Interviewer: The target is the Pol polyprotein of Plakobranchus ocellatus, possibly just one domain of it: MSSNPVLILPDLNKQFVVRSDASSKAIGAVLLQEKDGILRPISYVSRKLLDREQNYPICEKECLGVVFAVHKFARYLMMRKFLLQVDSKVLTVMKINKSLNPRLLRWSLALQGFAYDVEHIPGPQNRISDILSRF

The starting design is an 87-residue minibinder: QNPAEAEAAQQRAKEVVDRLFAGLDRIFMEGPDNLEEIKEELRRFARSRQGAVREMLAEARRHPERYTPEFIQMVENAAALVERLAQ

Structure prediction before any mutation:
Amino acid sequence: MSSNPVLILPDLNKQFVVRSDASSKAIGAVLLQEKDGILRPISYVSRKLLDREQNYPICEKECLGVVFAVHKFARYLMMRKFLLQVDSKVLTVMKINKSLNPRLLRWSLALQGFAYDVEHIPGPQNRISDILSRF
Amino acid sequence: QNPAEAEAAQQRAKEVVDRLFAGLDRIFMEGPDNLEEIKEELRRFARSRQGAVREMLAEARRHPERYTPEFIQMVENAAALVERLAQ
């Protein structure tokens, strides 16, 4: 019967999970925690891409989405190590190319000061894309 | 141990951290692509934030009863980041 997702309140004693995603026109993120055996959303954020950002390759838009997500949720993510859930393409880019791509090097600087583990999730499980299609 | 004082103190810490990351986000999203230019912009910005962040850390250490351990960890990590970037 509900037409909107049910958001939970943050539990500061539990690990946070962050997902991000990108479309041709926007980036978005969701902060989540496990509750009752299921990852449940706490908060969603999004913004439209700048004109120059819309011209980035899709893998770089997705990495920009990670930086956006981490900075938007920073006050929670600075509290303890968190889990960053990403698509396999983002994972590949994050592993390979720190020294060869100035934009990716810039974004790796943006993530310093945070402690996180990285986990792959399949794209179809990433509900942020539904929100992003509305930009 | 006034609950209103604790709430106000925690709100001030949230605002300092939120303002820090709003500025960092803008630099990383809208700033130059050149690595050395962005490092210099980050250093300048971090130096501009040092006073507020140092006061936040000092207040949290003087009055730890107004915070939870998680808030103290957030404050310490944010302060360490600012000091690293300011170098």

How does it sit?

Designer: Every structure and outcome here is computed, and none is measured. Three binder helices meet a mostly helical target surface. Helix 1 lays F21, F28 and M29 along the target from M78 past H71 to L64, while its D18 forms a salt bridge with target R75. The next loop and helix 2 meet target R106, and helix 3 covers target M78 and M79. This design is the first template, the one being mutated and used for comparison.

Interviewer: Does the F21Y/K39W variant still hold onto the target as well as before?

Designer: No, it is predicted to hold on far less well. In the template, binder F21 nestles among target H71, A74, M78 and F114, and binder K39 lies against target L109. The variant has no reliable placement. Either the added hydroxyl or the bulky tryptophan could be responsible.

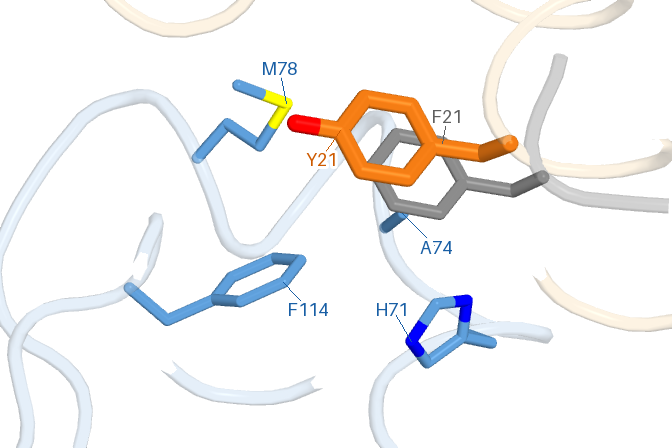
F21Y beside target H71, A74, M78 and F114, with the old side chain gray, the new one orange and target residues blue. Each close-up shows one of several predicted models, with close polar atoms joined by dashes; the text counts only contacts that most of the models share.

Interviewer: Tell me whether N77V, in helix 3, affects binding.

Designer: It seems to: predicted binding weakens sharply. Binder N77 touches target M78 and hydrogen-bonds to its backbone. Valine's side chain cannot make that bond and also suits helices poorly, which may explain why the variant finds no dependable position.

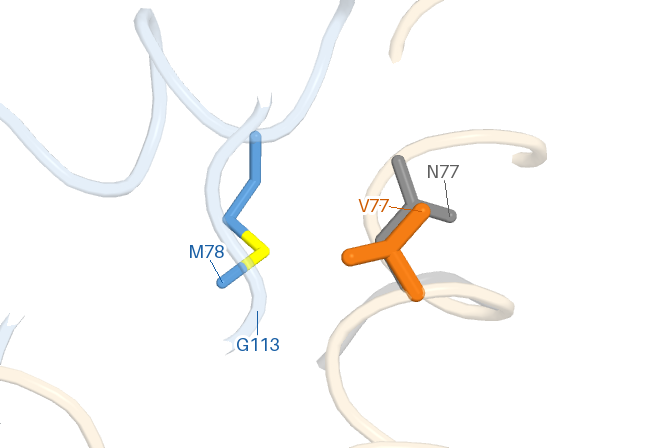
N77V near target M78 and G113, with the variant laid onto the earlier design's pose.

Interviewer: Is M29W an upgrade or a downgrade?

Designer: Neither; a sideways move in the predictions. The tryptophan keeps methionine's contacts with target L64 and F68 and the backbone hydrogen bond to target R52, but loses target R47 and V67. Elsewhere, binder D25 and R84 gain hydrogen bonds to target H71 and Q112, respectively. Gains and losses may cancel, and the template keeps M29.

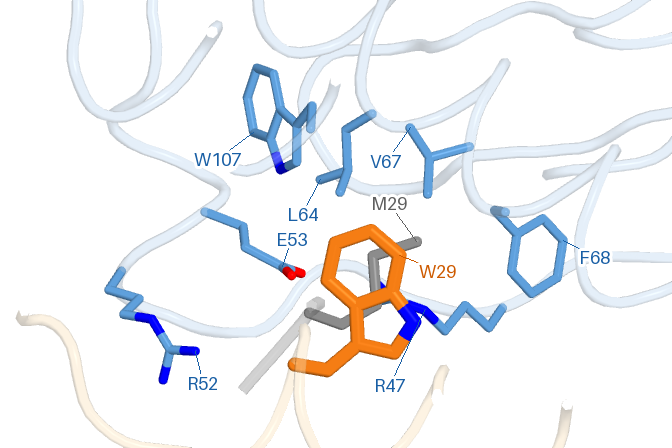
M29W among target R47, R52, L64, V67 and F68.

Interviewer: What is the expected outcome of F21Y/E30R?

Designer: Probably much diminished binding, with no trustworthy pose. Binder E30 only grazes target L50 and R52, though arginine there would bring like charges together. F21Y is common to this variant and the earlier pair, so suspicion falls on its hydroxyl, but neither pair isolates it.

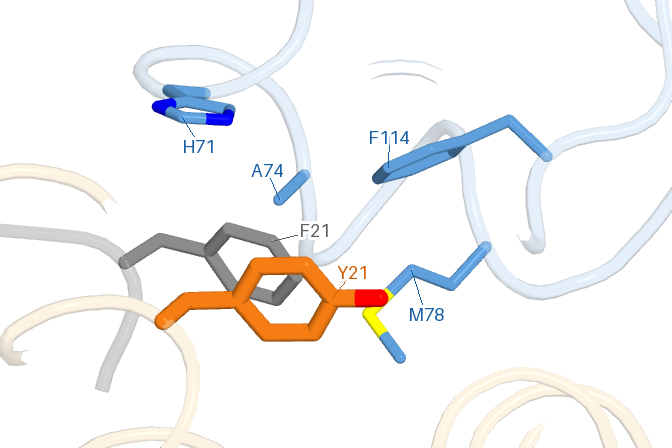
F21Y with target H71, A74, M78 and F114.

Interviewer: Does F28L/F71L hold on as well as the template?

Designer: No, the modelled hold is far weaker, and the pose becomes uncertain. Binder F28 spans target H71, R106, L109 and A110, while binder F71, in helix 3, touches target L12 and M79. Leucine is still hydrophobic but lacks a broad, flat ring. Losing either ring could be the cause.

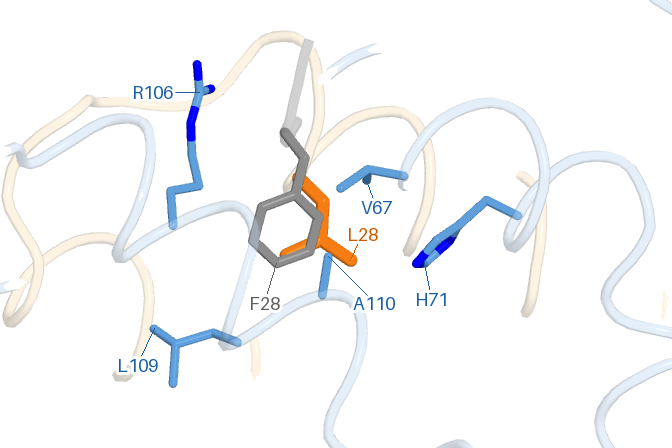
F28L near target H71, R106, L109 and A110.

Interviewer: Does I38L, in helix 2, affect binding?

Designer: It seems to: predicted binding improves, and this becomes the template. Both side chains rest against target R106. Binder D25 gains a hydrogen bond to target H71, while binder D33 loses its salt bridge to target R106. That exchange doesn't clearly explain the gain. Leucine, which branches farther from the backbone, may simply fit the helix better.

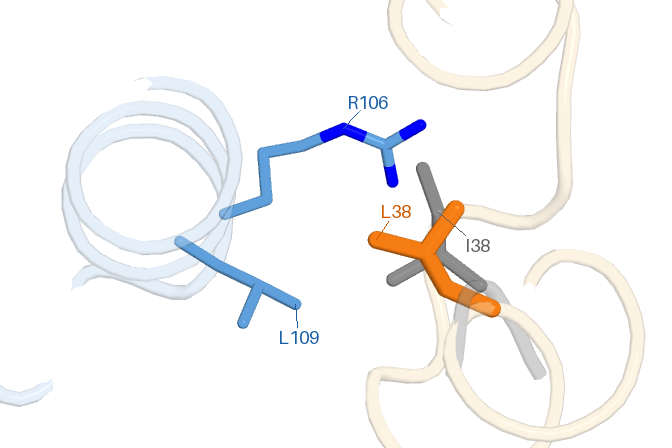
I38L beside target R106 and L109.

Interviewer: Would you call L81V an upgrade or a downgrade?

Designer: A large predicted downgrade. Binder L81 leans on target Q112, and with valine no convincing complex emerges. So modest a contact hardly accounts for that. The shorter, beta-branched side chain may unsettle helix 3 or its fit within the binder.

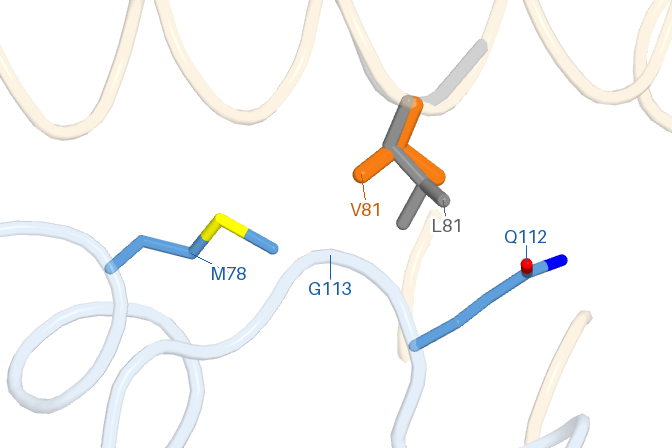
L81V near target M78, Q112 and G113, with the variant laid onto the earlier design's pose.

Interviewer: What should we expect from F21E?

Designer: Probably much weaker binding, with no settled pose. This mutation comes alone, so binder position 21 clearly matters to the prediction. Glutamate replaces the ring that meets target H71, A74, M78 and F114, and burying a charge in that largely nonpolar hollow is likely costly.

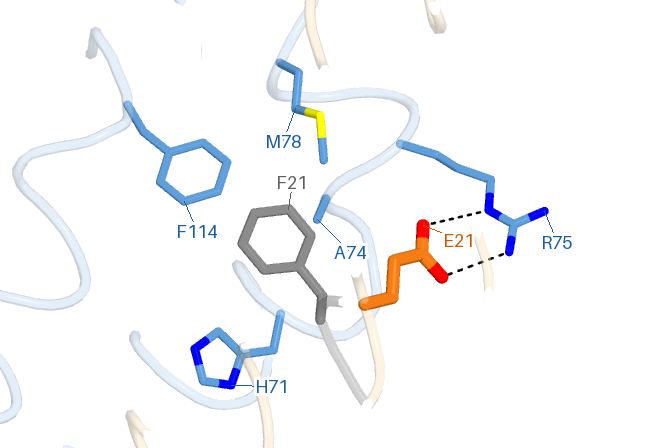
F21E among target H71, A74, R75, M78 and F114.

Interviewer: Does the F28R variant keep its hold?

Designer: No, its predicted hold is far weaker. The arginine reaches target V67, H71, W107 and A110 and hydrogen-bonds to H71, and binder D33 regains its salt bridge. But phenylalanine's contact with target L109 and the backbone bond to target R106 disappear, and binder D25 loses touch with target H71. I infer that a flexible positive side chain is a poor substitute for a ring so near R106.

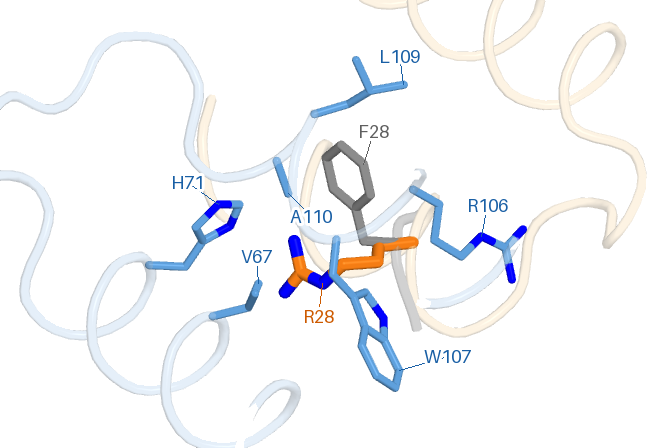
F28R among target V67, H71, R106, W107, L109 and A110.

Interviewer: Tell me whether F21W makes a difference.

Designer: It seems to: computed binding drops steeply, and the binder cannot be placed reliably. Tryptophan is aromatic too, but larger, and carries a polar NH. Together with the tyrosine and glutamate variants, this suggests that the hollow between target H71, A74, M78 and F114 is snug and suits a plain phenyl ring.

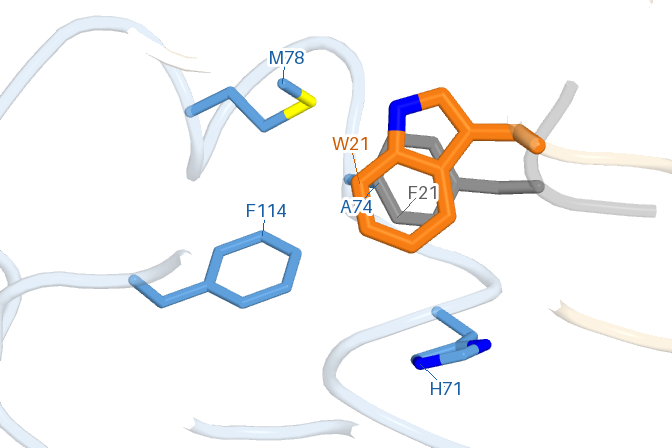
F21W with target H71, A74, M78 and F114.

Interviewer: Is E70S/M74W, in helix 3, a step up or down?

Designer: A long step down in predicted binding, leaving no credible pose. Binder E70 touches target L12 and M79 and pairs with target R80, while binder M74 fits against target R75, M78 and M79. Serine gives up reach and charge, and tryptophan puts rigid bulk where a pliable chain sits. Their effects can't be separated.

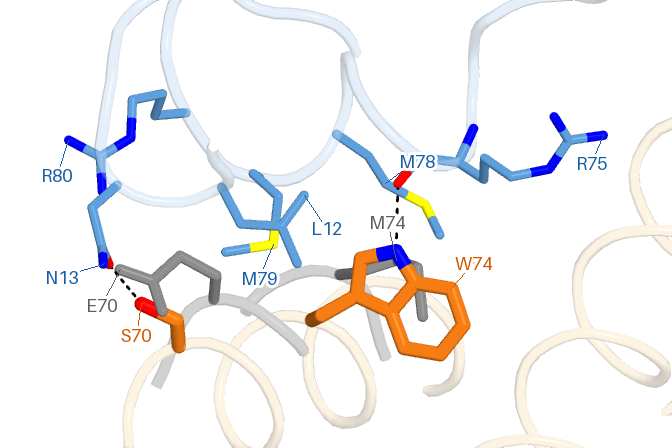
E70S/M74W near target L12, R75, M78, M79 and R80.

Interviewer: What is the expected outcome of P32H/L35F?

Designer: Probably greatly diminished binding, without a clear docking position. Binder P32, in the loop after helix 1, makes a backbone hydrogen bond to target R106, and binder L35 just brushes target L109. Removing proline could loosen the loop, or phenylalanine could crowd the start of helix 2.

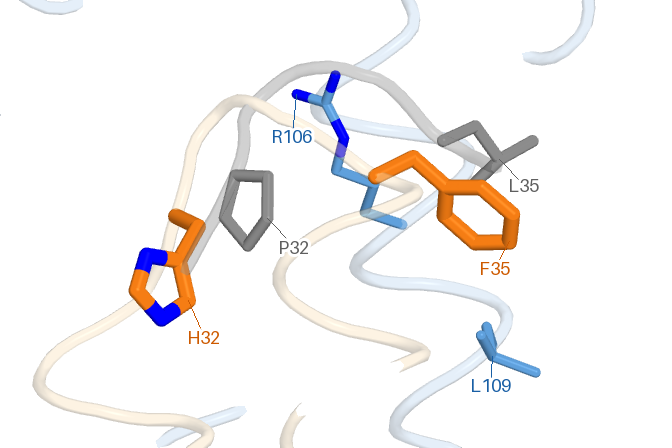
P32H/L35F beside target R106 and L109.

Interviewer: Does K14Y, in helix 1, hold on as well as before?

Designer: Yes, and the prediction is even better, so it joins I38L in the template. Both lysine and tyrosine lie against target R75, but tyrosine removes a positive charge from beside that arginine, which may be the benefit. Nearby contacts shuffle: binder E70 settles against target R80, binder V17 leaves target R75, and binder E70 and F71 leave target L12.

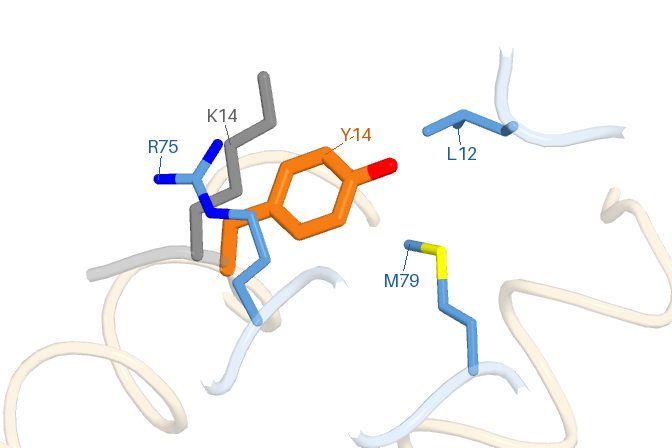
K14Y near target L12, R75 and M79.

Interviewer: Does D25V/L38V affect binding?

Designer: It seems to: modelled binding weakens. Binder V25 still touches target H71 but cannot make aspartate's hydrogen bond, and binder V38 still touches target R106. Binder L81 loses target Q112, although binder E30 gains target L50 and the D33 salt bridge returns. Both valines sit in helices, where their branching may be unwelcome, but neither can be singled out.

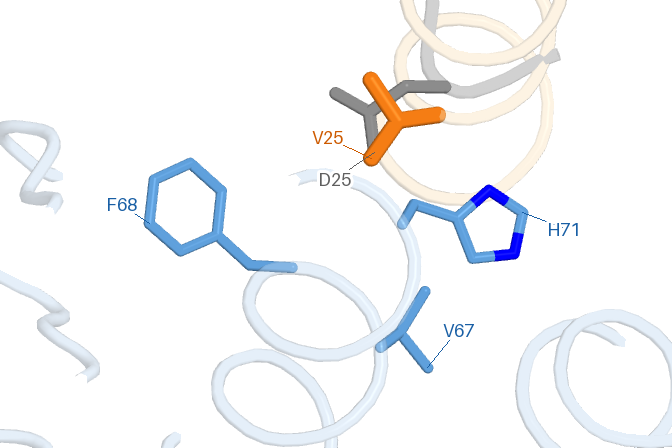
D25V near target V67, F68 and H71.

Interviewer: Is R84A an upgrade or a downgrade?

Designer: Neither, by the prediction. Binder R84, late in helix 3, merely skims target Q112 and G113, and alanine makes no consistent contact. The position seems peripheral, and the template stays as it is.

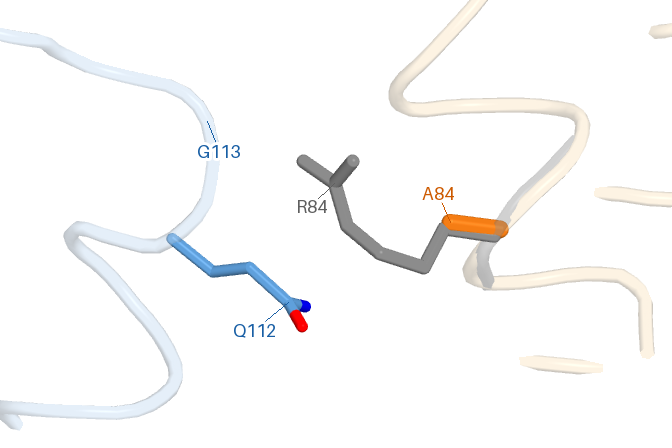
R84A near target Q112 and G113.

Interviewer: What do you expect of L38F/N77H?

Designer: Probably far weaker binding. Binder F38 still meets target R106. Binder H77 still touches target M78, but its hydrogen bond goes to the backbone of target G113 instead of M78, and binder L81 loses target Q112. Both N77 variants give up the M78 bond, which hints that it matters, though the extra bulk at 38 could also be to blame here.

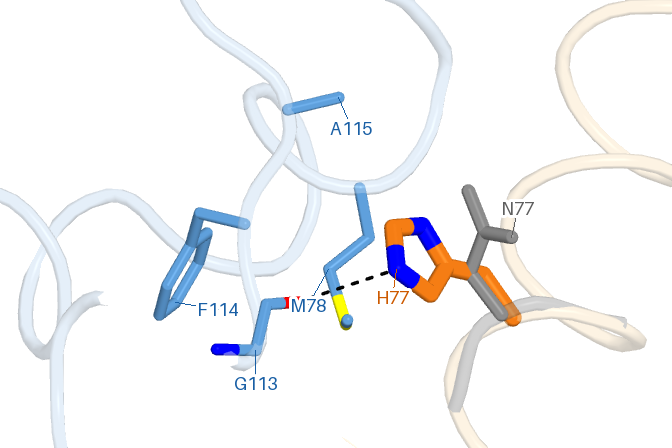
N77H near target M78, G113 and F114.

Interviewer: Does the I27T variant hold on as well as the template?

Designer: Yes, about as well in the model. Binder I27 makes a backbone hydrogen bond to target R106, which threonine only faintly contacts. Meanwhile binder V17 and E70 regain target R75 and L12, respectively. The side chain at 27 seems to contribute little directly, and the mutation is not carried forward.

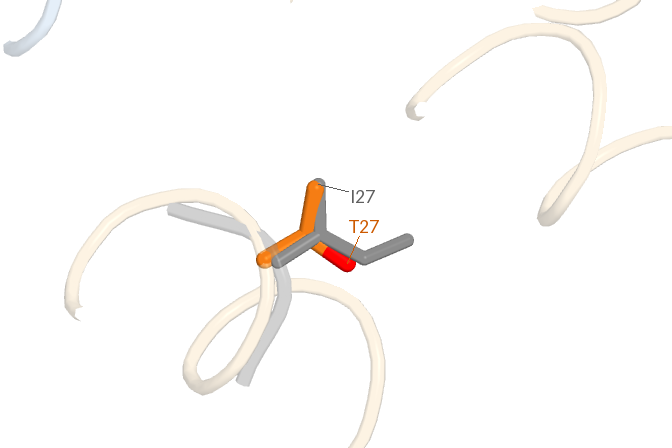
I27T, with no target residue close enough to be drawn.

Interviewer: Tell me whether D25S/F28Y changes binding.

Designer: It seems to: predicted binding improves, and both mutations enter the template. Binder Y28 keeps phenylalanine's contacts with target H71, L109 and A110, now also lies against target R106, and adds a backbone hydrogen bond with target W107 to the one with R106. Binder S25 touches target H71 without aspartate's hydrogen bond. Binder Y14 also reaches target M79, while binder L81 lets go of target Q112. A hydroxyl-bearing ring may suit this partly polar site, and serine may leave it room, but the credit belongs to the pair.

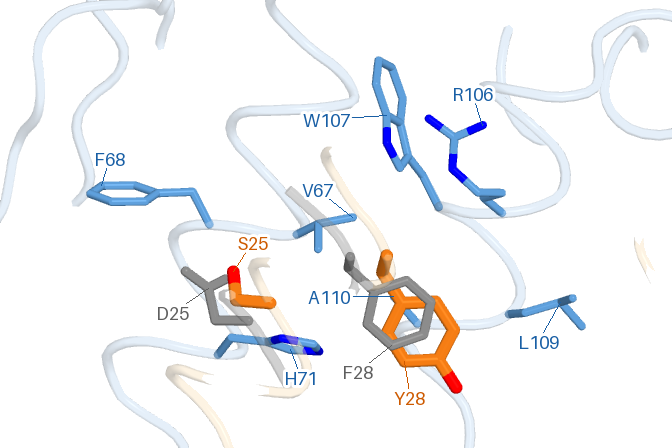
D25S/F28Y among target H71, R106, W107, L109 and A110.

Interviewer: Is Y14Q/E70M an upgrade or a downgrade?

Designer: A sideways move in predicted binding, so the template is unchanged. Binder Q14 loses target M79 but stays against target R75 and hydrogen-bonds to it. Binder M70 gives up the salt bridge to target R80 while touching that residue, L12 and M79. Binder F71 also gains target L12 and M79. New contacts may offset the lost charge pair, and glutamine, like tyrosine, spares R75 a positive neighbour.

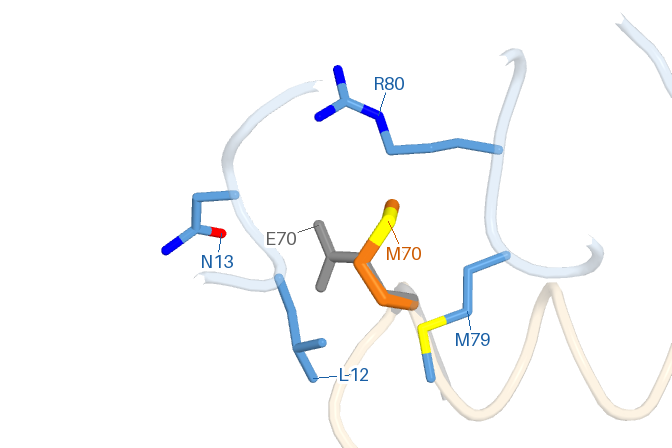
E70M near target L12, M79 and R80.

Interviewer: Which design comes out best overall?

Designer: The one carrying K14Y/D25S/F28Y/I38L, predicted to bind far better than the start, with a confidently modelled interface: QNPAEAEAAQQRAYEVVDRLFAGLSRIYMEGPDNLEELKEELRRFARSRQGAVREMLAEARRHPERYTPEFIQMVENAAALVERLAQ

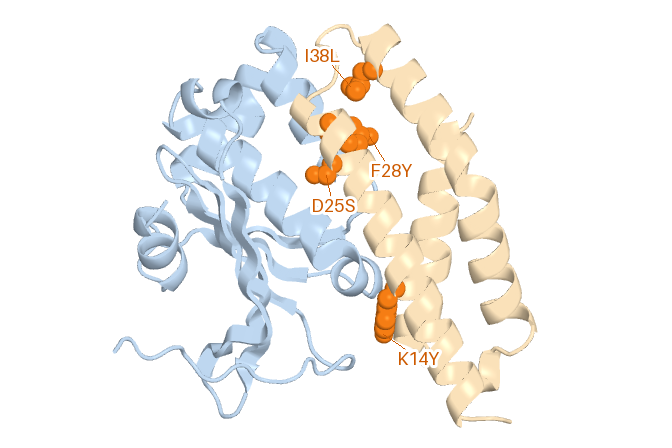
The whole final complex, with the target pale blue, the binder pale orange and the side chains that differ from the start as orange spheres.

Interviewer: So what does this target want from a binder?

Designer: The predictions favor aromatic anchors on helix 1: phenylalanine at 21, among target H71, A74, M78 and F114, and tyrosine at 28, paired with serine at 25, between target H71 and the R106 to A110 stretch. Binder position 29 accepts methionine or tryptophan against target L64 and F68.

Beside target R75, they favor an uncharged residue at binder position 14, with D18 supplying a salt bridge. Target R106 is met by the binder's backbone, D33 and leucine at 38. On helix 3, they favor keeping N77 for its bond to the target M78 backbone and L81, perhaps for the fold. Binder M74 and a long side chain at 70 cover target M79, though the evidence there comes only from paired mutations. Binder positions 27 and 84 look tolerant.

The predictions argue against charge or extra bulk at 21, arginine at 28 and valine at 77 or 81, and suggest caution with the loop around P32.